Reshaping a nanobody against holo-[acyl-carrier-protein] synthase

The target is holo-[acyl-carrier-protein] synthase from Entomoplasmatales: MNPRVGIDILEISRLDLKPVFLERILTLHELEEYQKFEDLGRKKEFCAGRWAAKEAIYKVLDEKERLPFSQLEIGYRNDRPIILTSPFESIAISISHEKHYSVAIALRWQ

The starting binder is a nanobody: QVQLQESGGGLVQPGGSLRLSCAASGTTSIGFAMGWYRQAPGKERELVASINSEDITSYAESVEGRFTISRDNVKNTLYLQMNSLKPEDTAMYYCRDLVSNSWGQGTQVTVSS

Folding the sequences together gives this model.
């Protein structure tokens, strides 16, 4: 039995937070959370983490399973990131930030 | 810069209906993610309904089935149709562009016998 693993890393400073980009990457709920931050650096960090996580998730999905990023919602339970979008709740994810980078990993058992 | 102007509020009896409008002007259209919020006296502002660029909608449980968010891109106007109004719907209602984080000034809705 071989698990599927996806990883992605993003440089936070290179994000351009234009409306079209935000609409493409974030769900409505995630956009509400994004707007609670006043600091631009925290906004970029939030968006980079979500983007890296969704890229990592895509790498463990079959092509036919892939949803637009704006419909693939990530939340938190017990201080851990989880996928809220059915039927992908069992895919494990982790997100980490450094000063300049966000990295995320997705793990799927078949 | 987006400027948002709400209208359509007023006094209505329980069970009645109102349609709120939010006219958008400036460099941004209502074609991005938009929302209606409300704030009752002494309470925090809460999301009532939202709509994204693909017309996917979301509603608070307290209004689902009674309120409908929509927009008219030609008129650059966002709407909230409020049916079966209850006294607990009494609040100042605000329009918001969720992408630019712009707010309107609000329109008062009062539901009382």
């Amino acid at each position: 039995m071989n698990p599927r693993v996806g990883i992605d890393i993003l440089e936070i400073s290179r994000l351009d937070l234009k409306p079209v980009f935000l609409e493409r990457i974030l769900t409505l709920h995630e956009l509400e959370e994004y707007q609670k931050f006043e600091d631009l650096g925290r906004k970029k960090e939030f968006c980079a983490g979500r983007w890296a996580a969704k890229e990592a998730i895509y790498k463990v999905l079959d092509e036919k399973e892939r949803l637009p990023f704006s419909q693939l919602e990530i939340g938190y339970r017990n201080d851990r990131p989880i996928i809220l979008t059915s039927p992908f709740e069992s895919i494990a994810i982790s997100i980490s930030h450094e000063k300049h980078y966000s990295v995320a990993i997705a793990l799927r058992w078949q | 810069q987006v400027q948002l102007q709400e209208s359509g509020g007023g006094l209505v009896q329980p069970g009645g209906s109102l349609r709120l409008s939010c006219a958008a002007s400036g460099t941004t259209s209502i074609g991005f993610a938009m929302g209606w919020y409300r704030q009752a006296p002494g309470k925090e502002r809460e999301l009532v309904a939202s709509i994204n660029s693909e017309d996917i909608t979301s509603y608070a449980e307290s209004v689902e089935g009674r309120f409908t968010i929509s927009r008219d891109n030609v008129k650059n106007t966002l709407y909230l149709q409020m049916n079966s109004l209850k006294p607990e719907d009494t609040a100042m209602y605000y329009c918001r562009d969720l992408v630019s984080n712009s707010w309107g000034q609000g329109t008062q809705v009062t539901v009382s016998s």

The site on the target comprises helical residues Pro19, Val20, Leu22, Glu23, Leu28, His29, Leu31, Glu32 and Gln35, plus loop residues Ser70 and Gln71. Numbering runs sequentially along each chain, not by an antibody scheme. Nothing here is measured: structures and binding effects are all computational predictions.

At the start, the binder's CDR1 loop rests Phe32 on target Pro19, Val20 and Glu23. Binder Ala33 and Ser53 hydrogen-bond to that glutamate, and framework Tyr37 to target Glu32. In CDR2, Asn52 lies against target Leu28, while CDR3's Leu98 and Val99 hold target Gln35 through backbone hydrogen bonds. Every change is made to the binder, and each mutant is built from and compared with the best design so far, called the reference.

Is Ile56 to Gln with Val99 to Tyr an upgrade over the reference? No, it's a predicted downgrade. Ile56 only grazes the target, but Val99 fits against target Pro19 and Glu23, where a tyrosine ring may be too bulky. The mutant has no reliable pose, so that remains a guess.

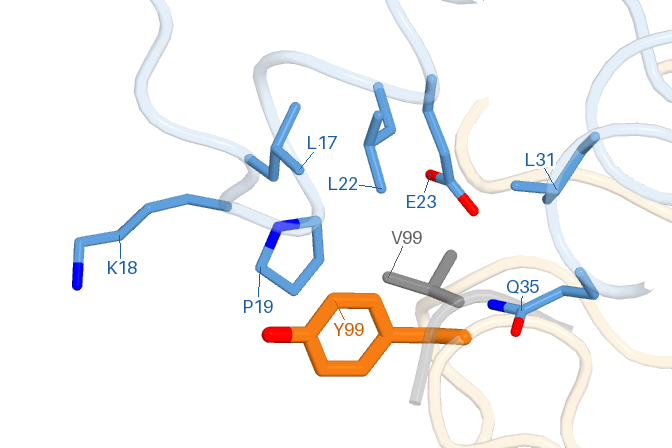
Val99 to Tyr near target Pro19, Glu23 and Gln35, with the old side chain gray, the new one orange and target residues blue. These views use one predicted model apiece and draw its polar contacts as dashes; a bond that most other predictions lack is treated as absent in the text.

Would Ser53 to Thr with Leu98 to Ala make the binder better? Probably not; it looks far worse. Threonine adds a methyl beside the hydrogen bonds to target Glu23, and alanine removes most of the side chain lying against target Glu32. Either could matter, and no dependable pose emerges to tell us which.

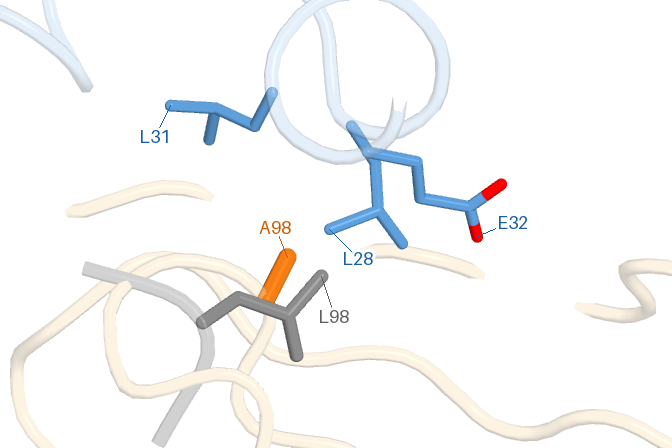
Leu98 to Ala beside target Leu28, Leu31 and Glu32.

Might the mutant with Ser50 to Lys and Ile51 to Leu be expected to bind more poorly? Yes, poorer binding is expected. Both original CDR2 residues just brush target Leu28. A long, charged lysine may sit badly by that hydrophobic side chain, though the pose is too uncertain to confirm this.

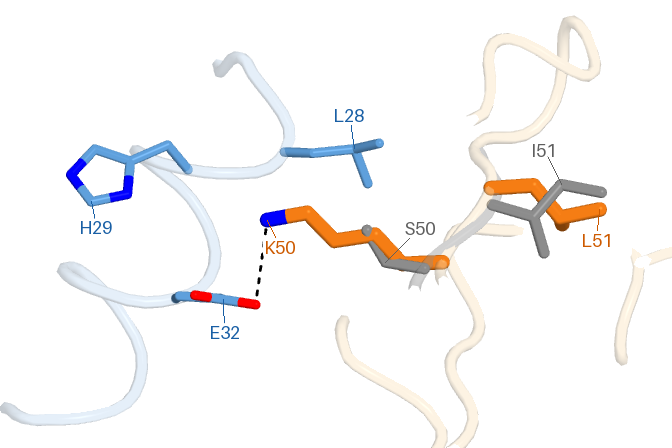
Ser50 to Lys and Ile51 to Leu near target Leu28, His29 and Glu32.

Is Ile56 to Val with Ser100 to Thr expected to increase affinity? No; it should stay about the same. These conservative changes keep their faint contacts, position 56 with target Leu28 and Gln71, and position 100 with target Gln35. Binder Ser58 gains a hydrogen bond to target His29, to no evident benefit. The starting design remains the reference.

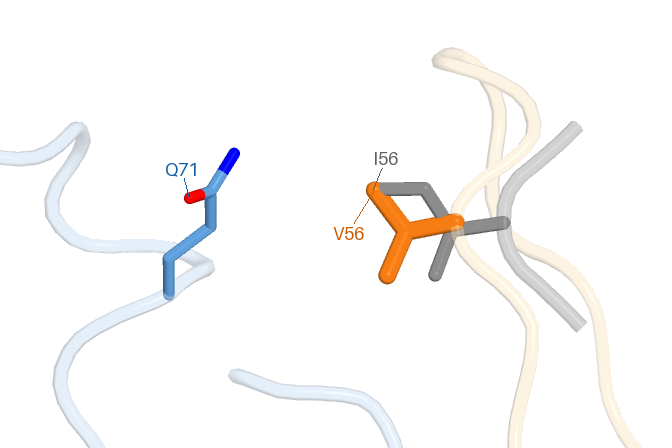
Ile56 to Val beside target Gln71.

How does Ser58 to Arg with Ser100 to Ala affect recognition of the target? Predicted recognition improves, and this becomes the reference. Ser58 makes no lasting contact, whereas arginine reaches across target Leu28 and His29 to form a salt bridge with Glu32. Binder Ser50 also gains a hydrogen bond to that glutamate, while Ala100 gives up a faint touch on target Gln35. A long, positive side chain suits this acidic spot and plausibly explains the gain, although it is not tested alone.

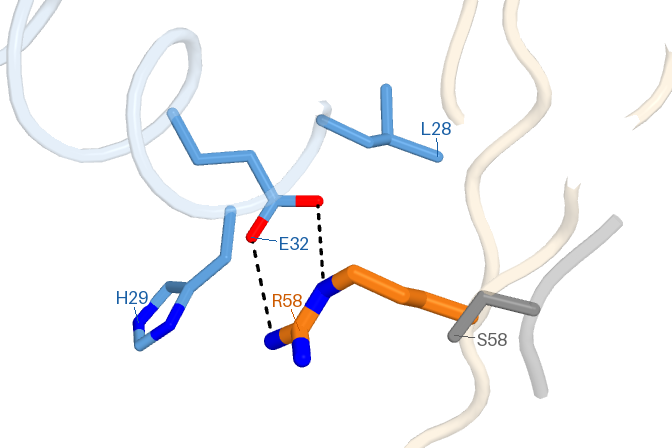
Ser58 to Arg with target Leu28, His29 and Glu32.

Is the version with Asp55 to Gly and Leu98 to Ile a better binder than the reference? Yes, it's predicted to be better, and both changes carry forward. Position 55, in CDR2, stays clear of the target. Ile98 keeps leucine's contacts with target Leu31 and Gln35 but no longer leans on Glu32. Binder Ser50 loses its new hydrogen bond, and Arg58 comes off target Leu28. These contacts don't explain the gain, though shedding a negative charge may help against a site with acidic residues.

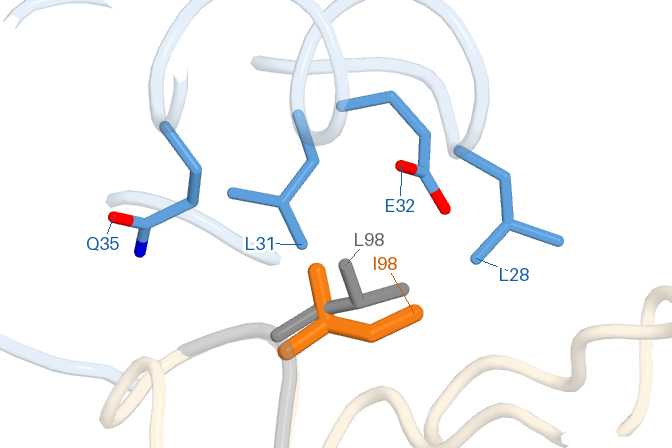
Leu98 to Ile among target Leu28, Leu31, Glu32 and Gln35.

Is Arg96 to Pro an upgrade? No, it's a large predicted downgrade, with no trustworthy pose. Arg96, at the base of CDR3, only skims target Glu32 and Gln35. Proline removes a positive charge near the glutamate and a backbone hydrogen-bond donor, so it may also distort the loop's footing.

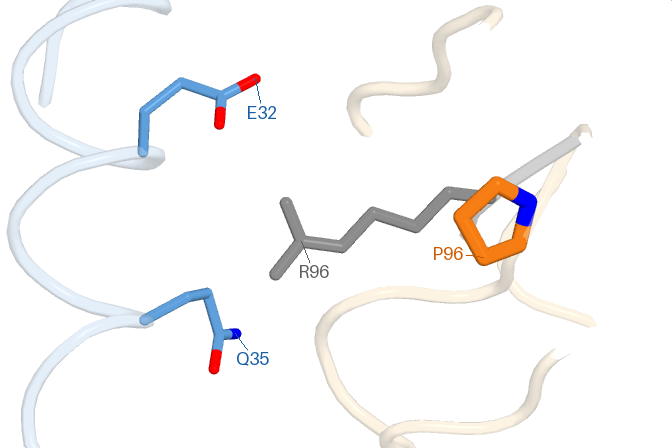
Arg96 to Pro, laid onto the reference's pose, near target Glu32 and Gln35.

Would Ser50 to Thr with Thr57 to Tyr improve the binder? Probably not; it looks much worse. Thr50 rests on target Leu28 as serine does, while Tyr57 loses threonine's slight touch there. Binder Arg58 even gains a salt bridge with target Glu73, so the contacts leave the size of the drop unexplained.

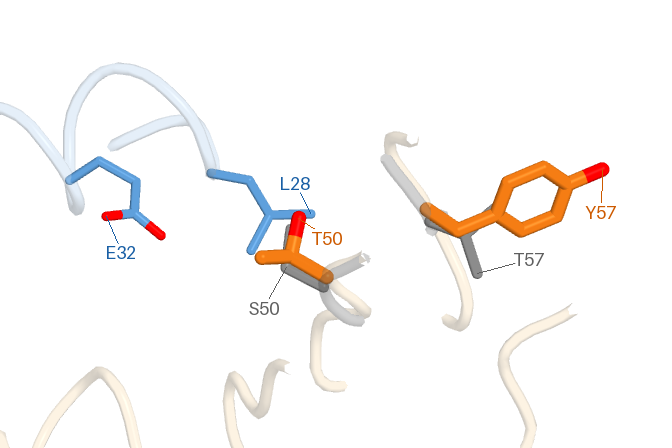
Ser50 to Thr and Thr57 to Tyr near target Leu28 and Glu32.

Might the Ile51 to Gly mutant be expected to bind more poorly? No; it should bind better, and it becomes the reference. Position 51 hardly meets target Leu28 either way. Its neighbor Asn52, however, now settles against target Glu23, as binder Val99 leaves that residue. Glycine may give CDR2 the freedom to sit more favorably.

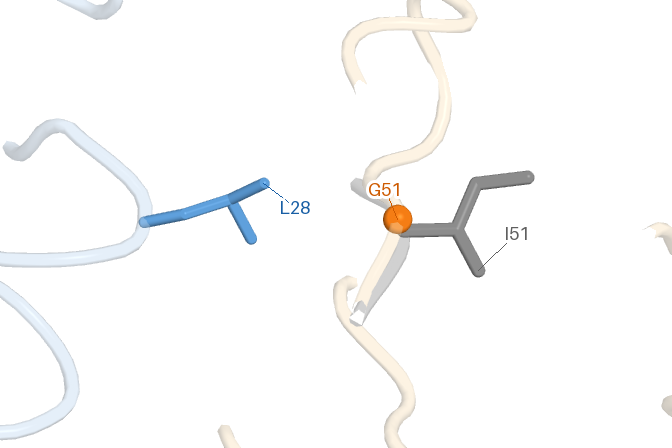
Ile51 to Gly near target Leu28.

Is Ser53 to Gly with Asn101 to Arg expected to increase affinity? No; a large decrease is expected. In CDR3, Arg101 adds a hydrogen bond to target Gln35 and a salt bridge with Glu38, but approaches the like-charged Lys43. Meanwhile Gly53 and binder Ala33 lose their hydrogen bonds to target Glu23, and binder Phe32 lifts off target Pro19 and Val20. New polar contacts, including some to target Glu32, apparently cannot make up for that.

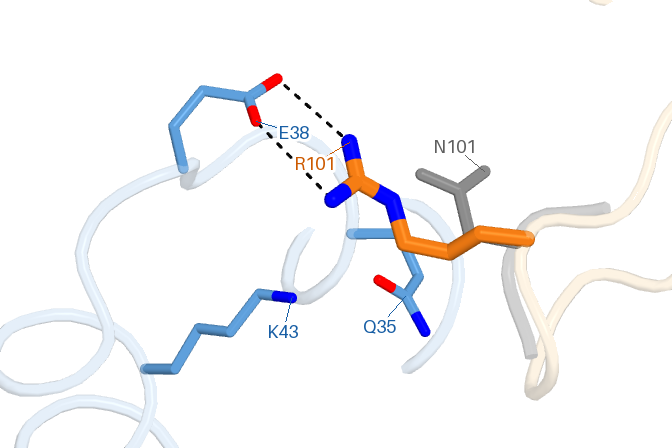
Asn101 to Arg with target Gln35, Glu38 and Lys43.

What does Glu54 to Arg with Val99 to Tyr do to recognition? It suffers badly in the prediction. CDR2's Glu54 hydrogen-bonds to target Ser70, whereas arginine merely grazes Glu23. Tyr99 keeps target Pro19 and Gln35 but trades Leu31 for Leu22, and binder Ala33 loses its bond to target Glu23. Tyr99 has now appeared in two poorer mutants, but never alone.

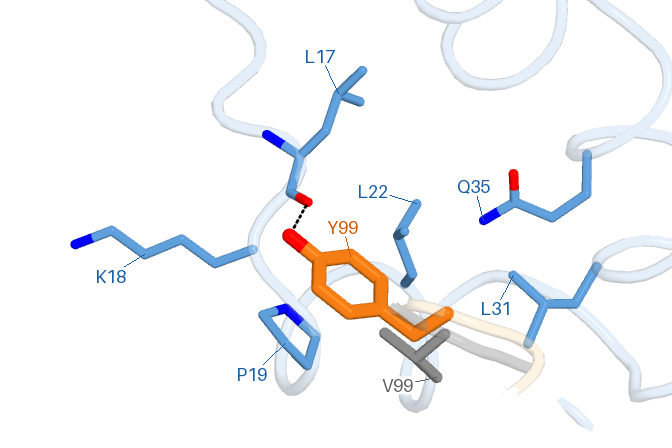
Val99 to Tyr among target Pro19, Leu22, Leu31 and Gln35.

Is the Phe32 to Ile version the better binder? No, it's predicted to be poorer. The ring spans target Pro19, Val20 and Glu23, while isoleucine reaches only Glu23. Binder Ala33 and Tyr37 also lose their hydrogen bonds, although Ser50 and Arg58 pick up target Glu32. This nonpolar patch seems to need a broad side chain.

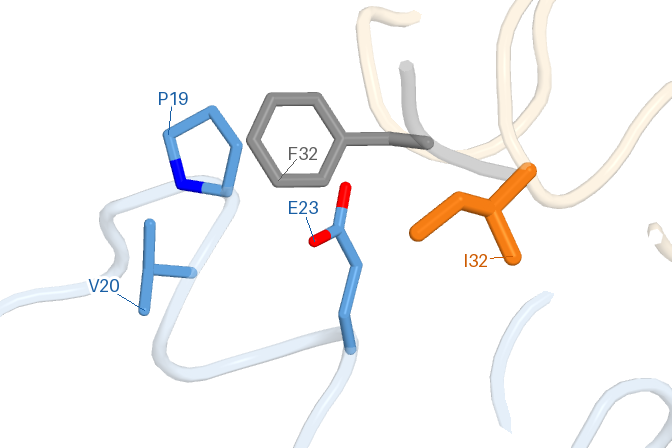
Phe32 to Ile against target Pro19, Val20 and Glu23.

Is Glu54 to Asp an upgrade? No, it's a sideways move in the prediction. The shorter acid keeps the charge but loses the hydrogen bond to target Ser70, which suggests that this bond contributes little.

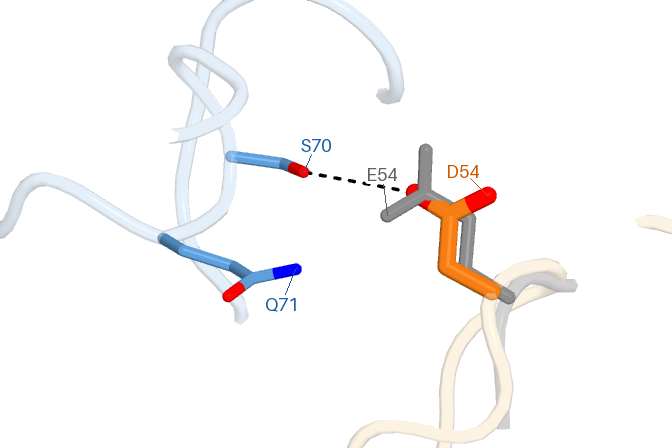
Glu54 to Asp beside target Ser70 and Gln71.

Would Gly31 to Asp with Phe32 to Met make the binder better? Probably not; it looks worse. Methionine covers target Pro19 and Glu23 but misses Val20. Asp31 loses glycine's faint contact with target Glu23, and binder Asn52 slips off it too. Incomplete cover of the nonpolar patch is a likely cause, though the added acid may contribute.

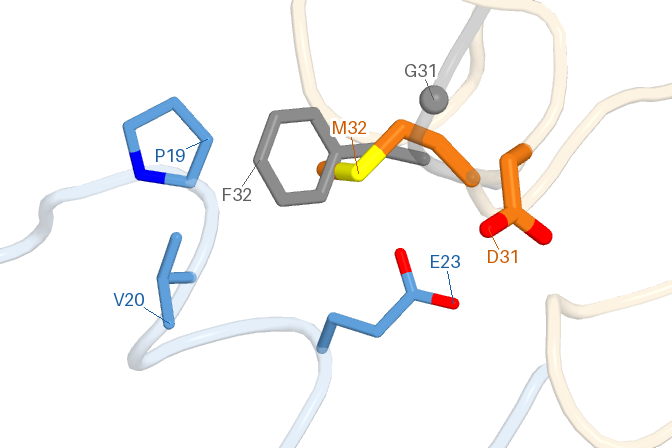
Gly31 to Asp and Phe32 to Met near target Pro19, Val20 and Glu23.

Might the Gly31 to Lys mutant be expected to bind more poorly? No; binding should be similar. Lysine could in principle pair with target Glu23, but it finds no steady partner. Binder Asn52 again leaves that glutamate, here at no apparent cost.

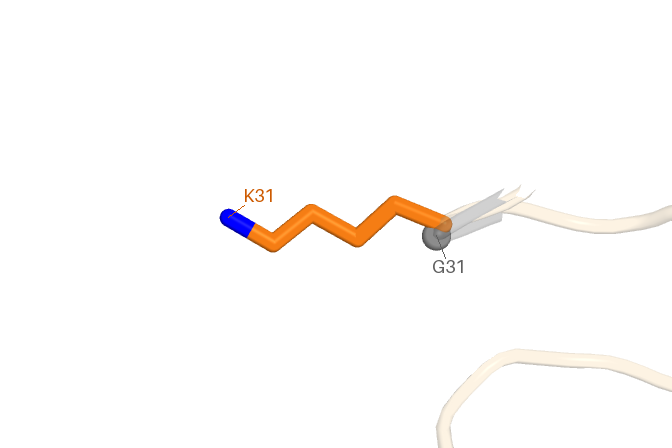
Gly31 to Lys, with no target residue close enough to draw.

Is Gly31 to Gln with Ile98 to Phe expected to raise affinity? No; a steep fall is expected. Gln31 grazes target Glu23 much as glycine does. Phe98 shifts from target Leu31 onto Glu32, which loses its packing with binder Tyr37 and its salt bridge with binder Arg96, a pairing present in the current reference. Crowding by the ring is a plausible cause.

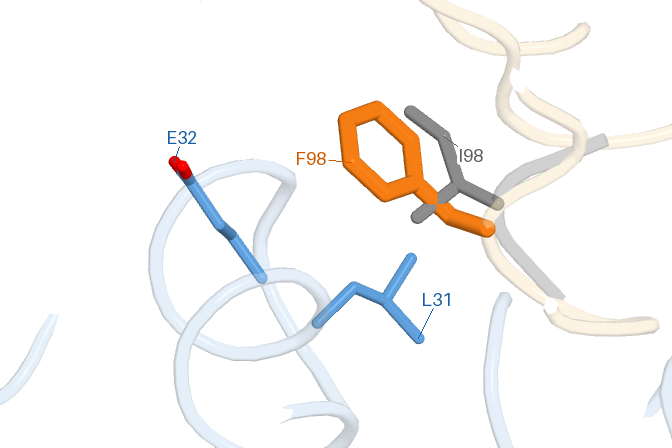
Ile98 to Phe beside target Leu31 and Glu32.

How does Ser53 to Gly with Ile98 to Leu affect recognition? Predicted recognition is essentially unchanged. Gly53 loses the side-chain hydrogen bond to target Glu23 but keeps the backbone one, and Leu98 retains target Leu31 and Gln35. Binder Arg58 replaces Arg96 in the salt bridge with target Glu32, while Tyr37 and Asn52 lose some packing. Gly53 can thus be tolerated, which casts suspicion on Arg101 in the earlier pairing.

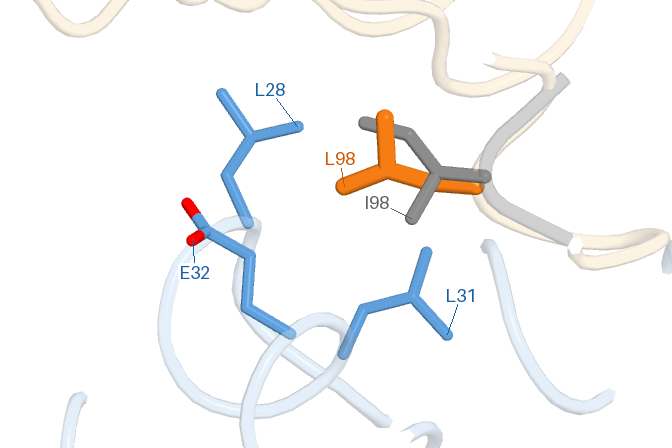
Ile98 to Leu near target Leu28, Leu31 and Glu32.

The best design overall is the Ile51 to Gly mutant, which also carries Asp55 to Gly, Ser58 to Arg, Leu98 to Ile and Ser100 to Ala. It is predicted to bind far better than the start, with a confidently modelled interface.

Its sequence is: QVQLQESGGGLVQPGGSLRLSCAASGTTSIGFAMGWYRQAPGKERELVASGNSEGITRYAESVEGRFTISRDNVKNTLYLQMNSLKPEDTAMYYCRDIVANSWGQGTQVTVSS

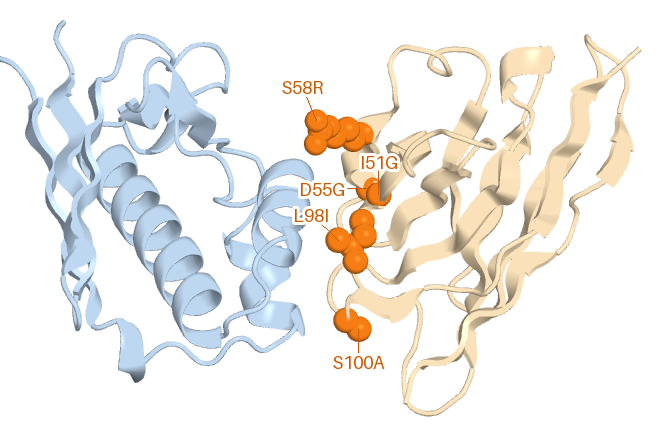
The final complex, with the target pale blue, the binder pale orange and side chains that differ from the start as orange spheres.

So what does this target want? The predictions favor a broad aromatic ring at binder position 32 over target Pro19 and Val20, with backbone hydrogen bonds from positions 33 and 53 to target Glu23. Around target Glu32 and His29, they favor the binder's Tyr37 and the positive side chains of Arg58 and Arg96. Medium-sized aliphatic residues at 98 and 99 suit target Leu31, with backbone hydrogen bonds holding Gln35. In CDR2, glycine is favored at 51 and possibly 55, and either acid serves at 54.

The predictions argue against proline at 96 and losing the ring at 32. More tentatively, since these changes come only in pairs, they disfavor aromatics at 57, 98 or 99, alanine at 98, replacing Ser50, and arginine at 54 or 101. A new salt bridge seems a poor trade if it loosens the grip on target Pro19, Val20 and Glu23.